Side-chain replacements in a minibinder against nucleoside diphosphate kinase

The target is a eukaryotic nucleoside diphosphate kinase.

Target sequence: MEGLVLQMCLGNGFSGALAIPAAVYMLQEQEVHAAQMEQTFIAIKPDGVQRGLISEIVSRFERKGFKLVAIKVVVPSKEFAQKHYHDLKERPFFNGLCDFLSSGPVIAMVWEGEGVIKYGRKLIGATDPQKSEPGTIRGDLAVVVGRNIIHGSDGPETAKDEINLWFKPEDLVSYSSNAEKWIYGE

Starting binder sequence: MTEEEIKEYAAEILQEFFEKNPGVDPSDLREVDVEIEGRVFEFDAESLEEFEEELIEVVRELA

Folding the sequences together gives this model.
């Protein structure tokens, strides 16, 4: 992939088609990069942070073979929580959701890897910790549904939206892991 | 019950669930129990919309 970008038809010498010099190029150096693997948003919620579970949770994603590409600690403002839940602003439970999310520090993260969106939620376990399998984050580390410690994006569109809300593009890093060949092969 | 009454009752149950559990993300409703009229029903939804549809169906069956 590597980034990006071109035209075979241009090979016939039609100069009028030189109009795309970059369009694509931005790509360039660009894009190429676009060959990035799938990404998901993972947040350790205020209850998980207050319980001192950050290092344990991070280690589980790393040991699975996913790559951390962004992380920060933040106490979301109520206004920010309202943006996060904006599709629910007319729901009667909206304020309670926003109050909880803004009630303490959150560790926001972006993880990258093949299948990370669905598998990230498998690592997390069922929403109710009592129904989560032993070995999952919630099954091992949480007890009741109302304090289930962690959030993971539910699909590709949601992951993109949550990443864009919580992080600026420059907050995400691009790097090659030394372990990549041993995780994925070639 | 009319279809309108079913939907209104389901909306009340949904509201109570999240009022009791504001730490639960509406996008994450996989394997949760909800008690409705003394019975416990397990829900397994990937989205709020799916959860609402299942809830409406449960209420419709109880009607």
């Amino acid at each position: 992939m590597e980034g990006l970008v071109l035209q075979m038809c241009l090979g016939n010498g039609f100069s009028g088609a030189l109009a795309i010099p970059a369009a694509v190029y931005m790509l360039q150096e660009q894009e190429v990069h676009a060959a990035q693997m799938e990404q998901t948003f993972i947040a350790i919620k205020p209850d998980g942070v207050q319980r001192g579970l950050i290092s344990e949770i991070v280690s589980r994603f790393e040991r699975k073979g996913f790559k951390l590409v962004a992380i920060k600690v933040v106490v979301p403002s109520k206004e920010f929580a309202q943006k996060h839940y904006h599709d629910l602003k007319e729901r009667p439970f909206f304020n309670g959701l926003c109050d909880f999310l803004s009630s303490g520090p959150v560790i926001a993260m972006v993880w990258e890897g093949e299948g990370v969106i669905k598998y990230g939620r498998k690592l997390i376990g069922a929403t109710d910790p009592q129904k989560s399998e032993p070995g999952t984050i919630r099954g091992d580390l949480a007890v009741v549904v109302g304090r289930n410690i962690i959030h993971g994006s539910d699909g590709p569109e949601t992951a993109k939206d949550e990443i864009n809300l919580w992080f600026k593009p420059e907050d995400l890093v691009s790097y090659s892991s030394n372990a990549e060949k041993w995780i994925y092969g070639e | 019950m009319t279809e309108e009454e079913i939907k209104e009752y389901a909306a009340e149950i949904l509201q109570e669930f999240f009022e009791k559990n504001p730490g639960v993300d509406p996008s994450d409703l996989r394997e949760v129990d909800v008690e409705i009229e003394g019975r416990v029903f397990e829900f397994d939804a990937e989205s709020l919309e799916e959860f609402e549809e299942e809830l409406i169906e449960v209420v419709r069956e109880l009607a």

Every structure and every judgment about binding here comes from prediction, and none has been measured.

The first variant combines p.Val32Ala and p.Glu42Tyr in the binder's strands, where Val32 rests against target Thr127 and Glu42 forms a salt bridge with target Lys131. It comes out far behind in the prediction, and the starting design remains the incumbent. Ala32 only grazes target Asp128, and Tyr42 touches Lys131 without pairing with its charge. Either the lost packing or the lost salt bridge could be responsible.

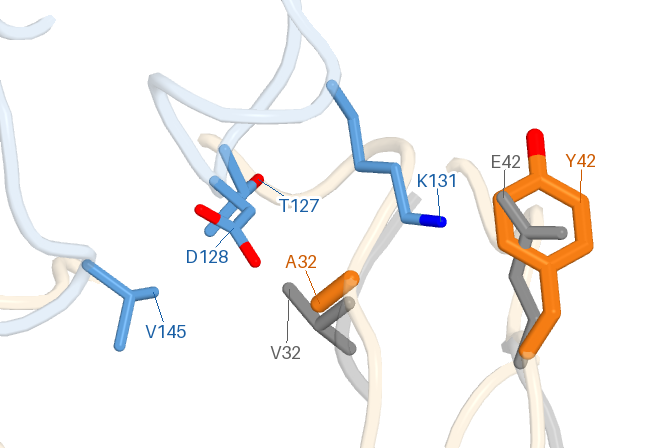
Replacements p.Val32Ala and p.Glu42Tyr near target Thr127, Asp128 and Lys131, with old side chains in gray, new ones in orange and target residues in blue. Only one of the repeated predictions is pictured each time, with dashes for its possible hydrogen bonds; the text counts only contacts that most of the models share.

Next, p.Asp28Phe accompanies p.Val32Pro. Asp28, in the binder's long loop, forms salt bridges with target Arg121 and Arg138 and, like Val32, contacts target Thr127. The pair is computed to be unfavorable and is dropped. Phe28 lies against both arginines and target Ile124 but cannot balance any charge, while Pro32 hardly reaches Thr127. Both changes plausibly contribute.

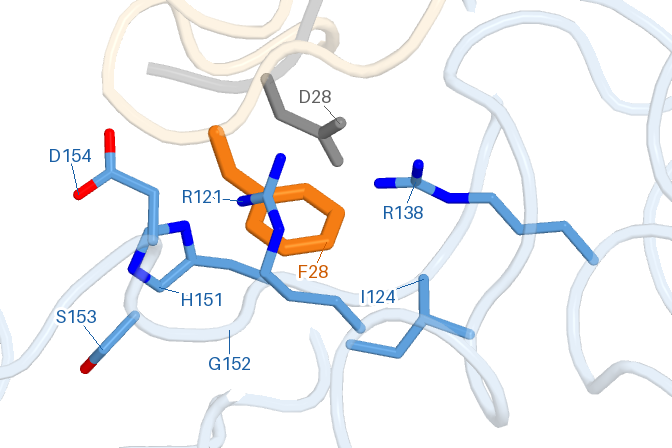
Replacement p.Asp28Phe among target Arg121, Ile124, Arg138 and Asp154.

In p.Leu14Glu with p.Leu29Ile, the old residues are a first-helix leucine touching target Phe93 and a loop leucine whose backbone hydrogen-bonds to target Thr127. This variant is more likely to bind, by the model, and becomes the incumbent. Glu14 keeps the Phe93 contact and adds a salt bridge to target Arg91, whereas Ile29 only brushes Thr127. The new charge pair is the more obvious explanation, although neither replacement is tested alone.

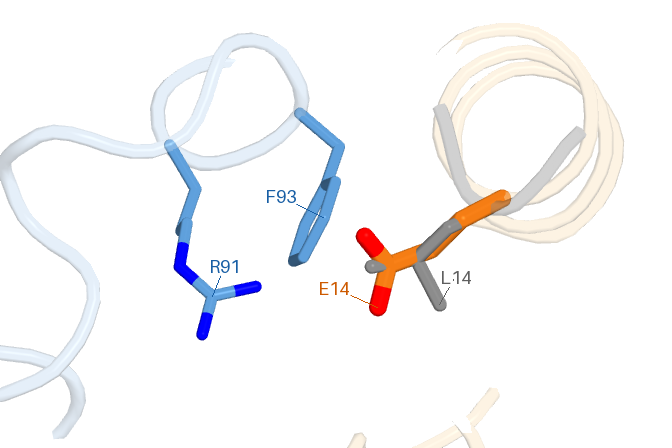
Replacement p.Leu14Glu beside target Arg91 and Phe93.

On its own, p.Asp28Ser alters the binder aspartate that pairs with target Arg121 and Arg138. The variant comes out behind in the prediction, so Asp28 stays. Serine hydrogen-bonds to Arg121 and keeps the backbone bond to target Thr127, but both salt bridges disappear. Between two arginines, a neutral hydroxyl appears to be a poor substitute for a carboxylate.

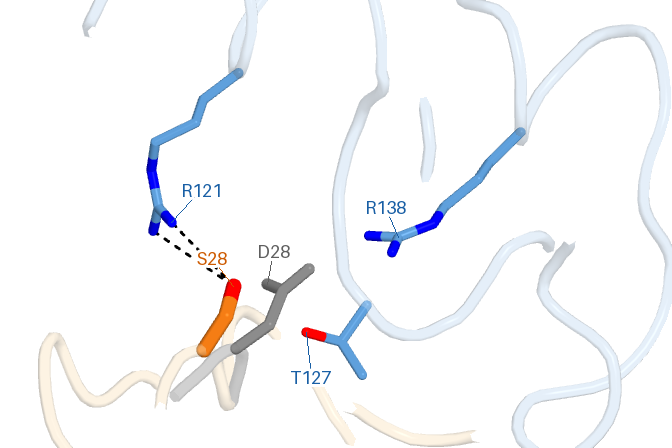
Replacement p.Asp28Ser with target Arg121, Thr127 and Arg138.

The replacements p.Gln15Leu and p.Ser27Lys involve a first-helix glutamine that touches target Pro92 and a loop serine that meets target Asp154 and bonds through its backbone to target Arg121. Together they are computed to be favorable, and both enter the incumbent. Leu15 covers target Phe93 as well as Pro92, a suitably nonpolar patch. Lys27 lies along target His84 and Tyr85, hydrogen-bonds to the His84 backbone and forms a salt bridge with target Glu162. Either gain might outweigh the accompanying loss of salt bridges from binder Asp25 to target Lys45 and from binder Asp28 to Arg121.

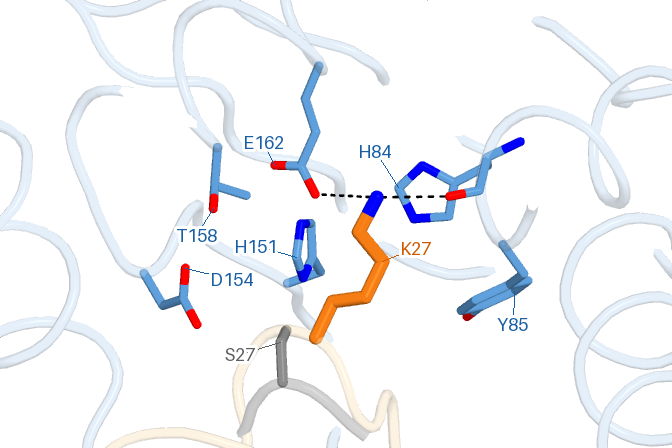
Replacement p.Ser27Lys near target His84, Tyr85, Asp154 and Glu162.

Another variant joins p.Ile29Tyr to p.Asp33Gln. Binder Ile29 now leans on target Thr127, and Asp33, in the first strand, pairs with target Lys131 while sitting near the like charge of target Asp128. By the model, the result is much less likely to bind, and it is set aside. Tyr29 and Gln33 still touch Thr127 and Lys131 respectively, but the salt bridge is gone, as is a backbone bond from binder Glu31 to Thr127. Removing the repulsion seems not to repay these losses, though the tyrosine's bulk may also matter.

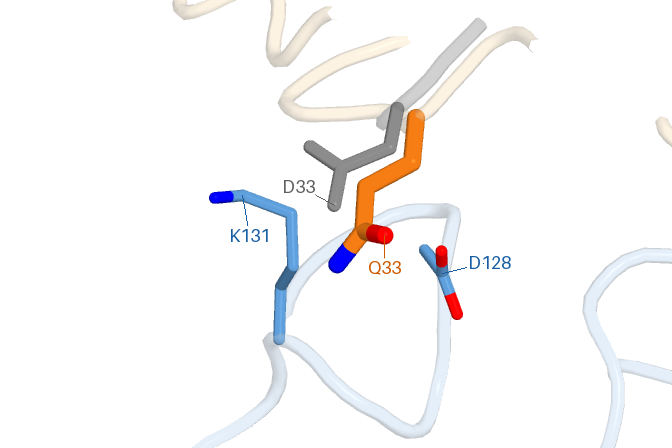
Replacement p.Asp33Gln beside target Asp128 and Lys131.

The single replacement p.Val32Leu enlarges the binder strand residue that rests against target Thr127. It comes out ahead in the prediction and joins the incumbent. Leu32 has the same partner, while binder Asp28 regains its salt bridge to target Arg121 and its backbone bond to Thr127, and a few other loop contacts lapse. The longer side chain may seat the neighboring loop better, an indirect effect that its own contacts do not reveal.

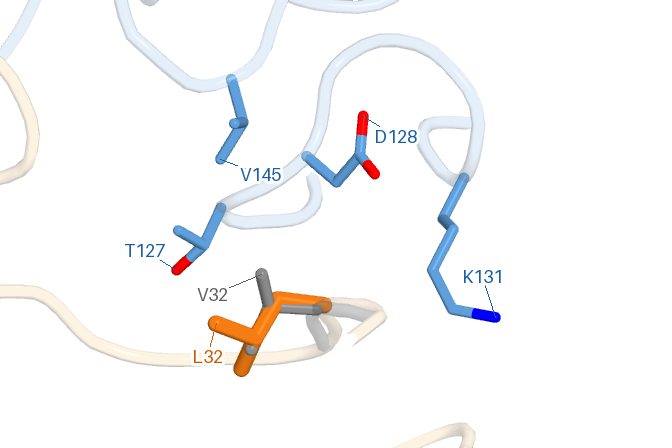
Replacement p.Val32Leu near target Thr127, Asp128, Lys131 and Val145.

Two binder loop glutamates change in p.Glu31Val with p.Glu46Asp. Glu31 touches target Ala126 and Lys131 and bonds backbone to backbone with target Thr127 and Asp128, while Glu46 forms a salt bridge with target Arg121. The combination is computed to be strongly unfavorable and is not kept. Val31 preserves its predecessor's contacts, but Asp46 retains only a backbone bond to Arg121. Aspartate may be too short to pair with the arginine, although losing a negative charge near Lys131 could also count.

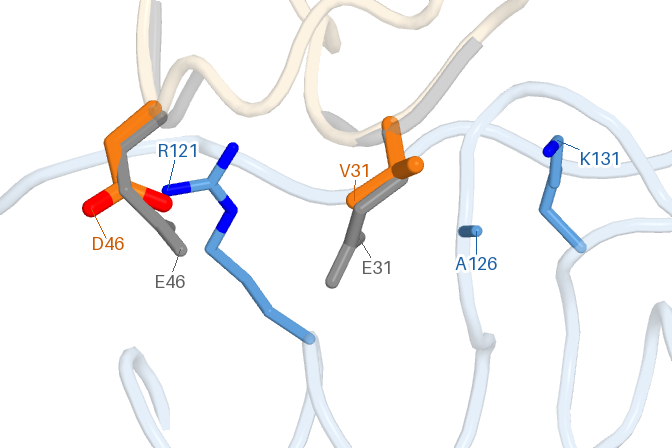
Replacements p.Glu31Val and p.Glu46Asp with target Arg121, Ala126 and Lys131.

With p.Lys27Gln, the only change is to the binder lysine that runs past target His84 and Tyr85 to target Glu162. The prediction puts this variant far behind the incumbent, which keeps its lysine. Gln27 still hydrogen-bonds to His84 and touches Tyr85, but it no longer engages Glu162. Because much else is preserved, the positive charge at the end of a long side chain is probably what this position needs.

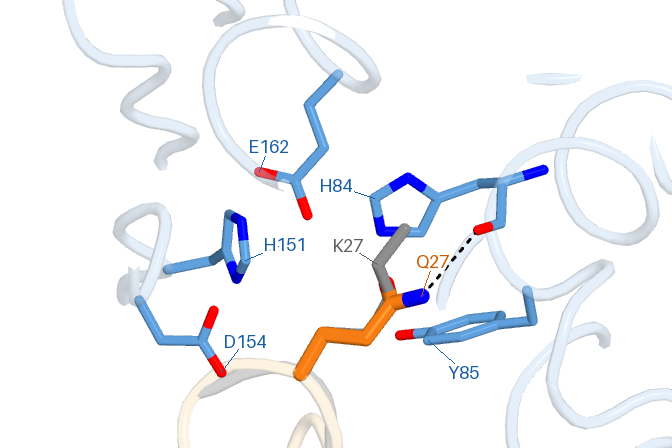
Replacement p.Lys27Gln near target His84, Tyr85 and Glu162.

The next variant carries p.Asp25Phe and p.Leu48Glu. In the binder's loop, Asp25 hydrogen-bonds to target Tyr85 and His151, while Leu48, in the second helix, only skims target Leu88 and Arg91. It is far less likely to bind, by the model, and is discarded. Glu48 gains a salt bridge to Arg91, and Phe25 contacts target Lys45, His84, Leu101 and His151. However, the aspartate's hydrogen bonds vanish, and binder Lys27 loses His84 and Tyr85. A large ring in this polar site probably displaces the loop.

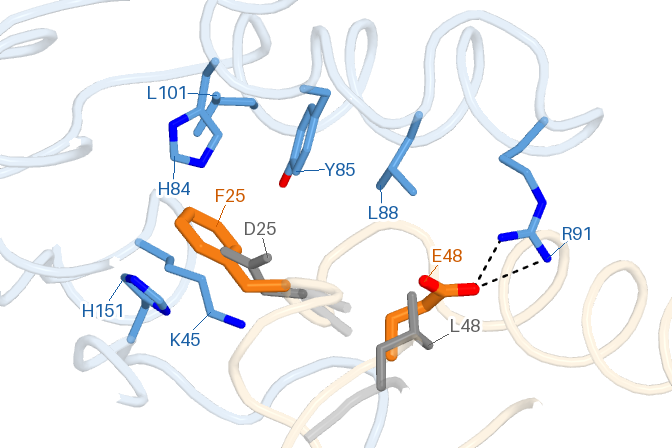
Replacements p.Asp25Phe and p.Leu48Glu with target Lys45, His84, Tyr85, Arg91 and His151.

In p.Phe18Met with p.Lys27Gly, the binder exchanges a first-helix ring lying against target Phe93 and the lysine paired with target Glu162. The outcome is computed to be highly unfavorable, leaving the incumbent unchanged. Met18 still meets Phe93, but Gly27 has no side chain to reach His84, Tyr85 or Glu162 on the target. That loss would fit the glutamine result, so the cost of methionine remains uncertain.

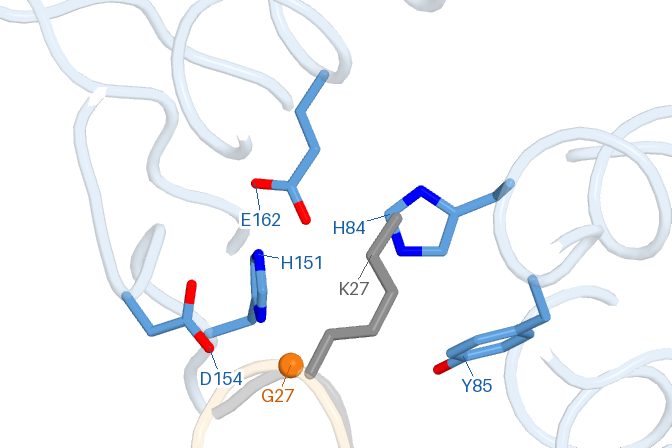
Replacement p.Lys27Gly near target His84, Tyr85, His151 and Glu162.

The pairing of p.Lys27Ser with p.Ser47Thr returns that same lysine, the partner of target Glu162, to its starting identity and alters a binder loop serine that just reaches target Asp154. This variant falls far behind in the prediction and is not retained. Ser27 makes only glancing contacts, and Thr47 has no stable partner. Since Ser47 contributed little contact, the missing lysine is the likelier cause.

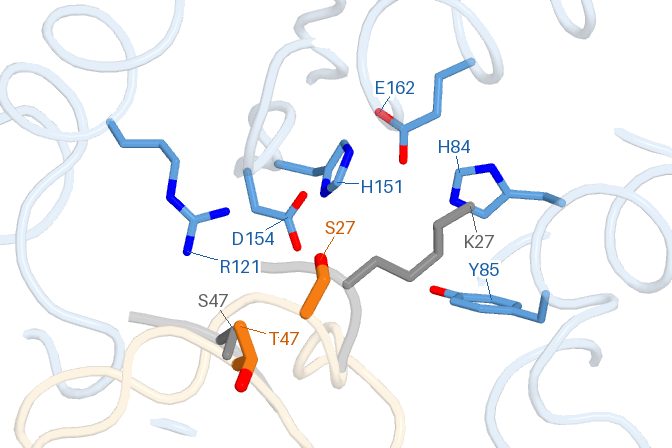
Replacements p.Lys27Ser and p.Ser47Thr with target His84, Tyr85, Asp154 and Glu162.

A further variant couples p.Lys27Leu with p.Ile29Asp, changing the lysine that reaches target Glu162 and a loop isoleucine whose backbone bonds to target Arg121. The model finds it much less likely to bind, and the incumbent stands. Leu27 touches target Tyr85 and Leu88, while Asp29 hydrogen-bonds to target Thr127 and Asn148 and pairs with target Arg138. These gains apparently fail to offset losing Glu162, along with the bond from binder Asp25 to Tyr85 and the salt bridge from binder Glu14 to target Arg91.

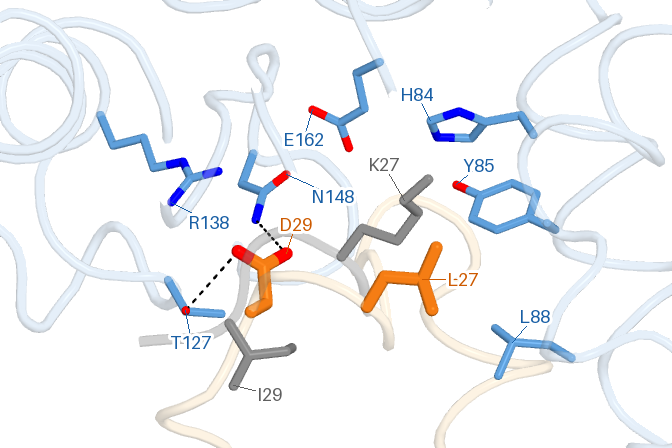
Replacements p.Lys27Leu and p.Ile29Asp with target Tyr85, Leu88, Thr127, Arg138, Asn148 and Glu162.

The replacements p.Leu32Ile and p.Glu46Phe affect the binder leucine against target Thr127 and the glutamate paired with target Arg121. They are computed to be very unfavorable together, and neither is adopted. Ile32 still touches Thr127, but Phe46 cannot form the salt bridge, and binder Glu31 loses its backbone bonds to Thr127 and target Asp128. The lost charge may be responsible, or isoleucine's branching close to the backbone may shift the adjoining loop.

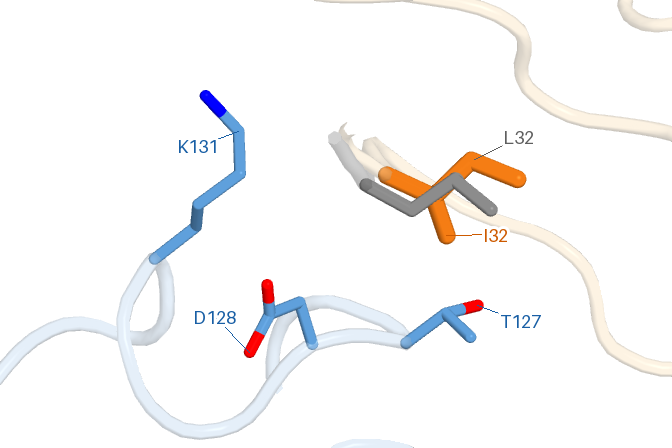
Replacement p.Leu32Ile near target Thr127, Asp128 and Lys131.

Both binder acids that pair with target Arg121 change in p.Asp28Thr with p.Glu46Gln, and Asp28 also pairs with target Arg138. In the prediction this variant trails by a wide margin, so both acids remain. Thr28 touches Arg121 and target Asp154 without any salt bridge, and Gln46 makes no lasting contact. Leaving the arginines without these countercharges is the probable cost, consistent with the other replacements at both positions.

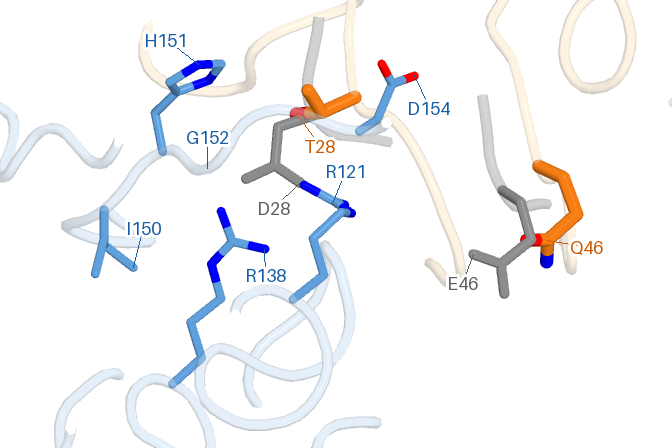
Replacements p.Asp28Thr and p.Glu46Gln with target Arg121, Arg138 and Asp154.

The replacement p.Pro26Tyr concerns a binder loop proline nestled against target Leu88 and Leu97. The variant is far less likely to bind, by the model, and the proline is kept. The binder cannot be placed on the target with confidence, so no new contacts can be described. Tyrosine may be too large for the site, or the loop may depend on proline's rigidity.

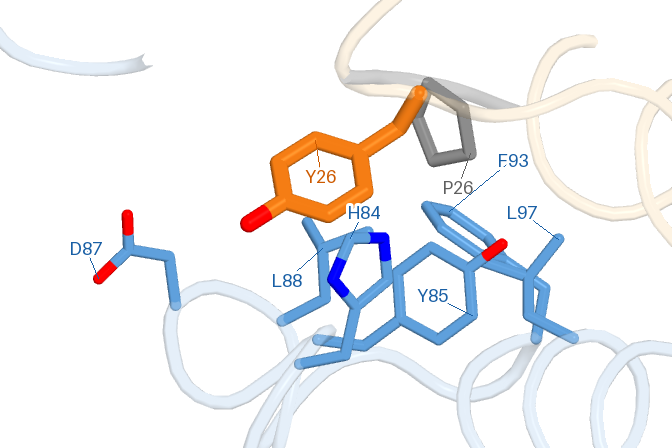
Replacement p.Pro26Tyr near target Tyr85, Leu88, Phe93 and Leu97.

The best design overall carries p.Leu14Glu, p.Gln15Leu, p.Ser27Lys, p.Leu29Ile and p.Val32Leu. It comes out far ahead of the starting design in the prediction, and its interface is modelled with confidence.

Final binder sequence: MTEEEIKEYAAEIELEFFEKNPGVDPKDIRELDVEIEGRVFEFDAESLEEFEEELIEVVRELA

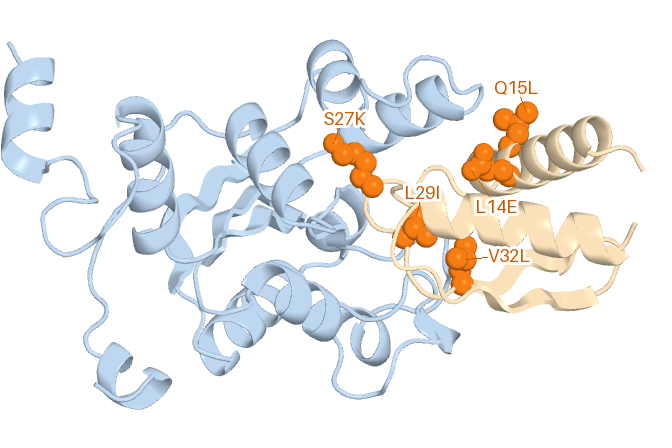
The whole final complex, with the target in pale blue, the binder in pale orange and the side chains that differ from the start as orange spheres.

Against this target, the predictions favor a binder loop with precisely placed charges. The clearest preferences, each supported by a single replacement, are compact Pro26 against target Leu88 and Leu97, long and positive Lys27 reaching target Glu162, acidic Asp28 at target Arg121 and Arg138, and nonpolar Leu32 against target Thr127. Evidence from paired replacements also favors Asp25 for hydrogen bonds to target Tyr85 and His151, a full-length glutamate at position 46 for Arg121, and acids at positions 33 and 42 for target Lys131. On the binder's first helix, the preferred arrangement has Glu14 beside target Arg91, with nonpolar Leu15 and Phe18 against target Phe93. The predictions argue against neutralizing or shortening the charged side chains, placing aromatic rings at positions 25, 26 or 28, and gaining new contacts at the expense of the loop's existing salt bridges and hydrogen bonds.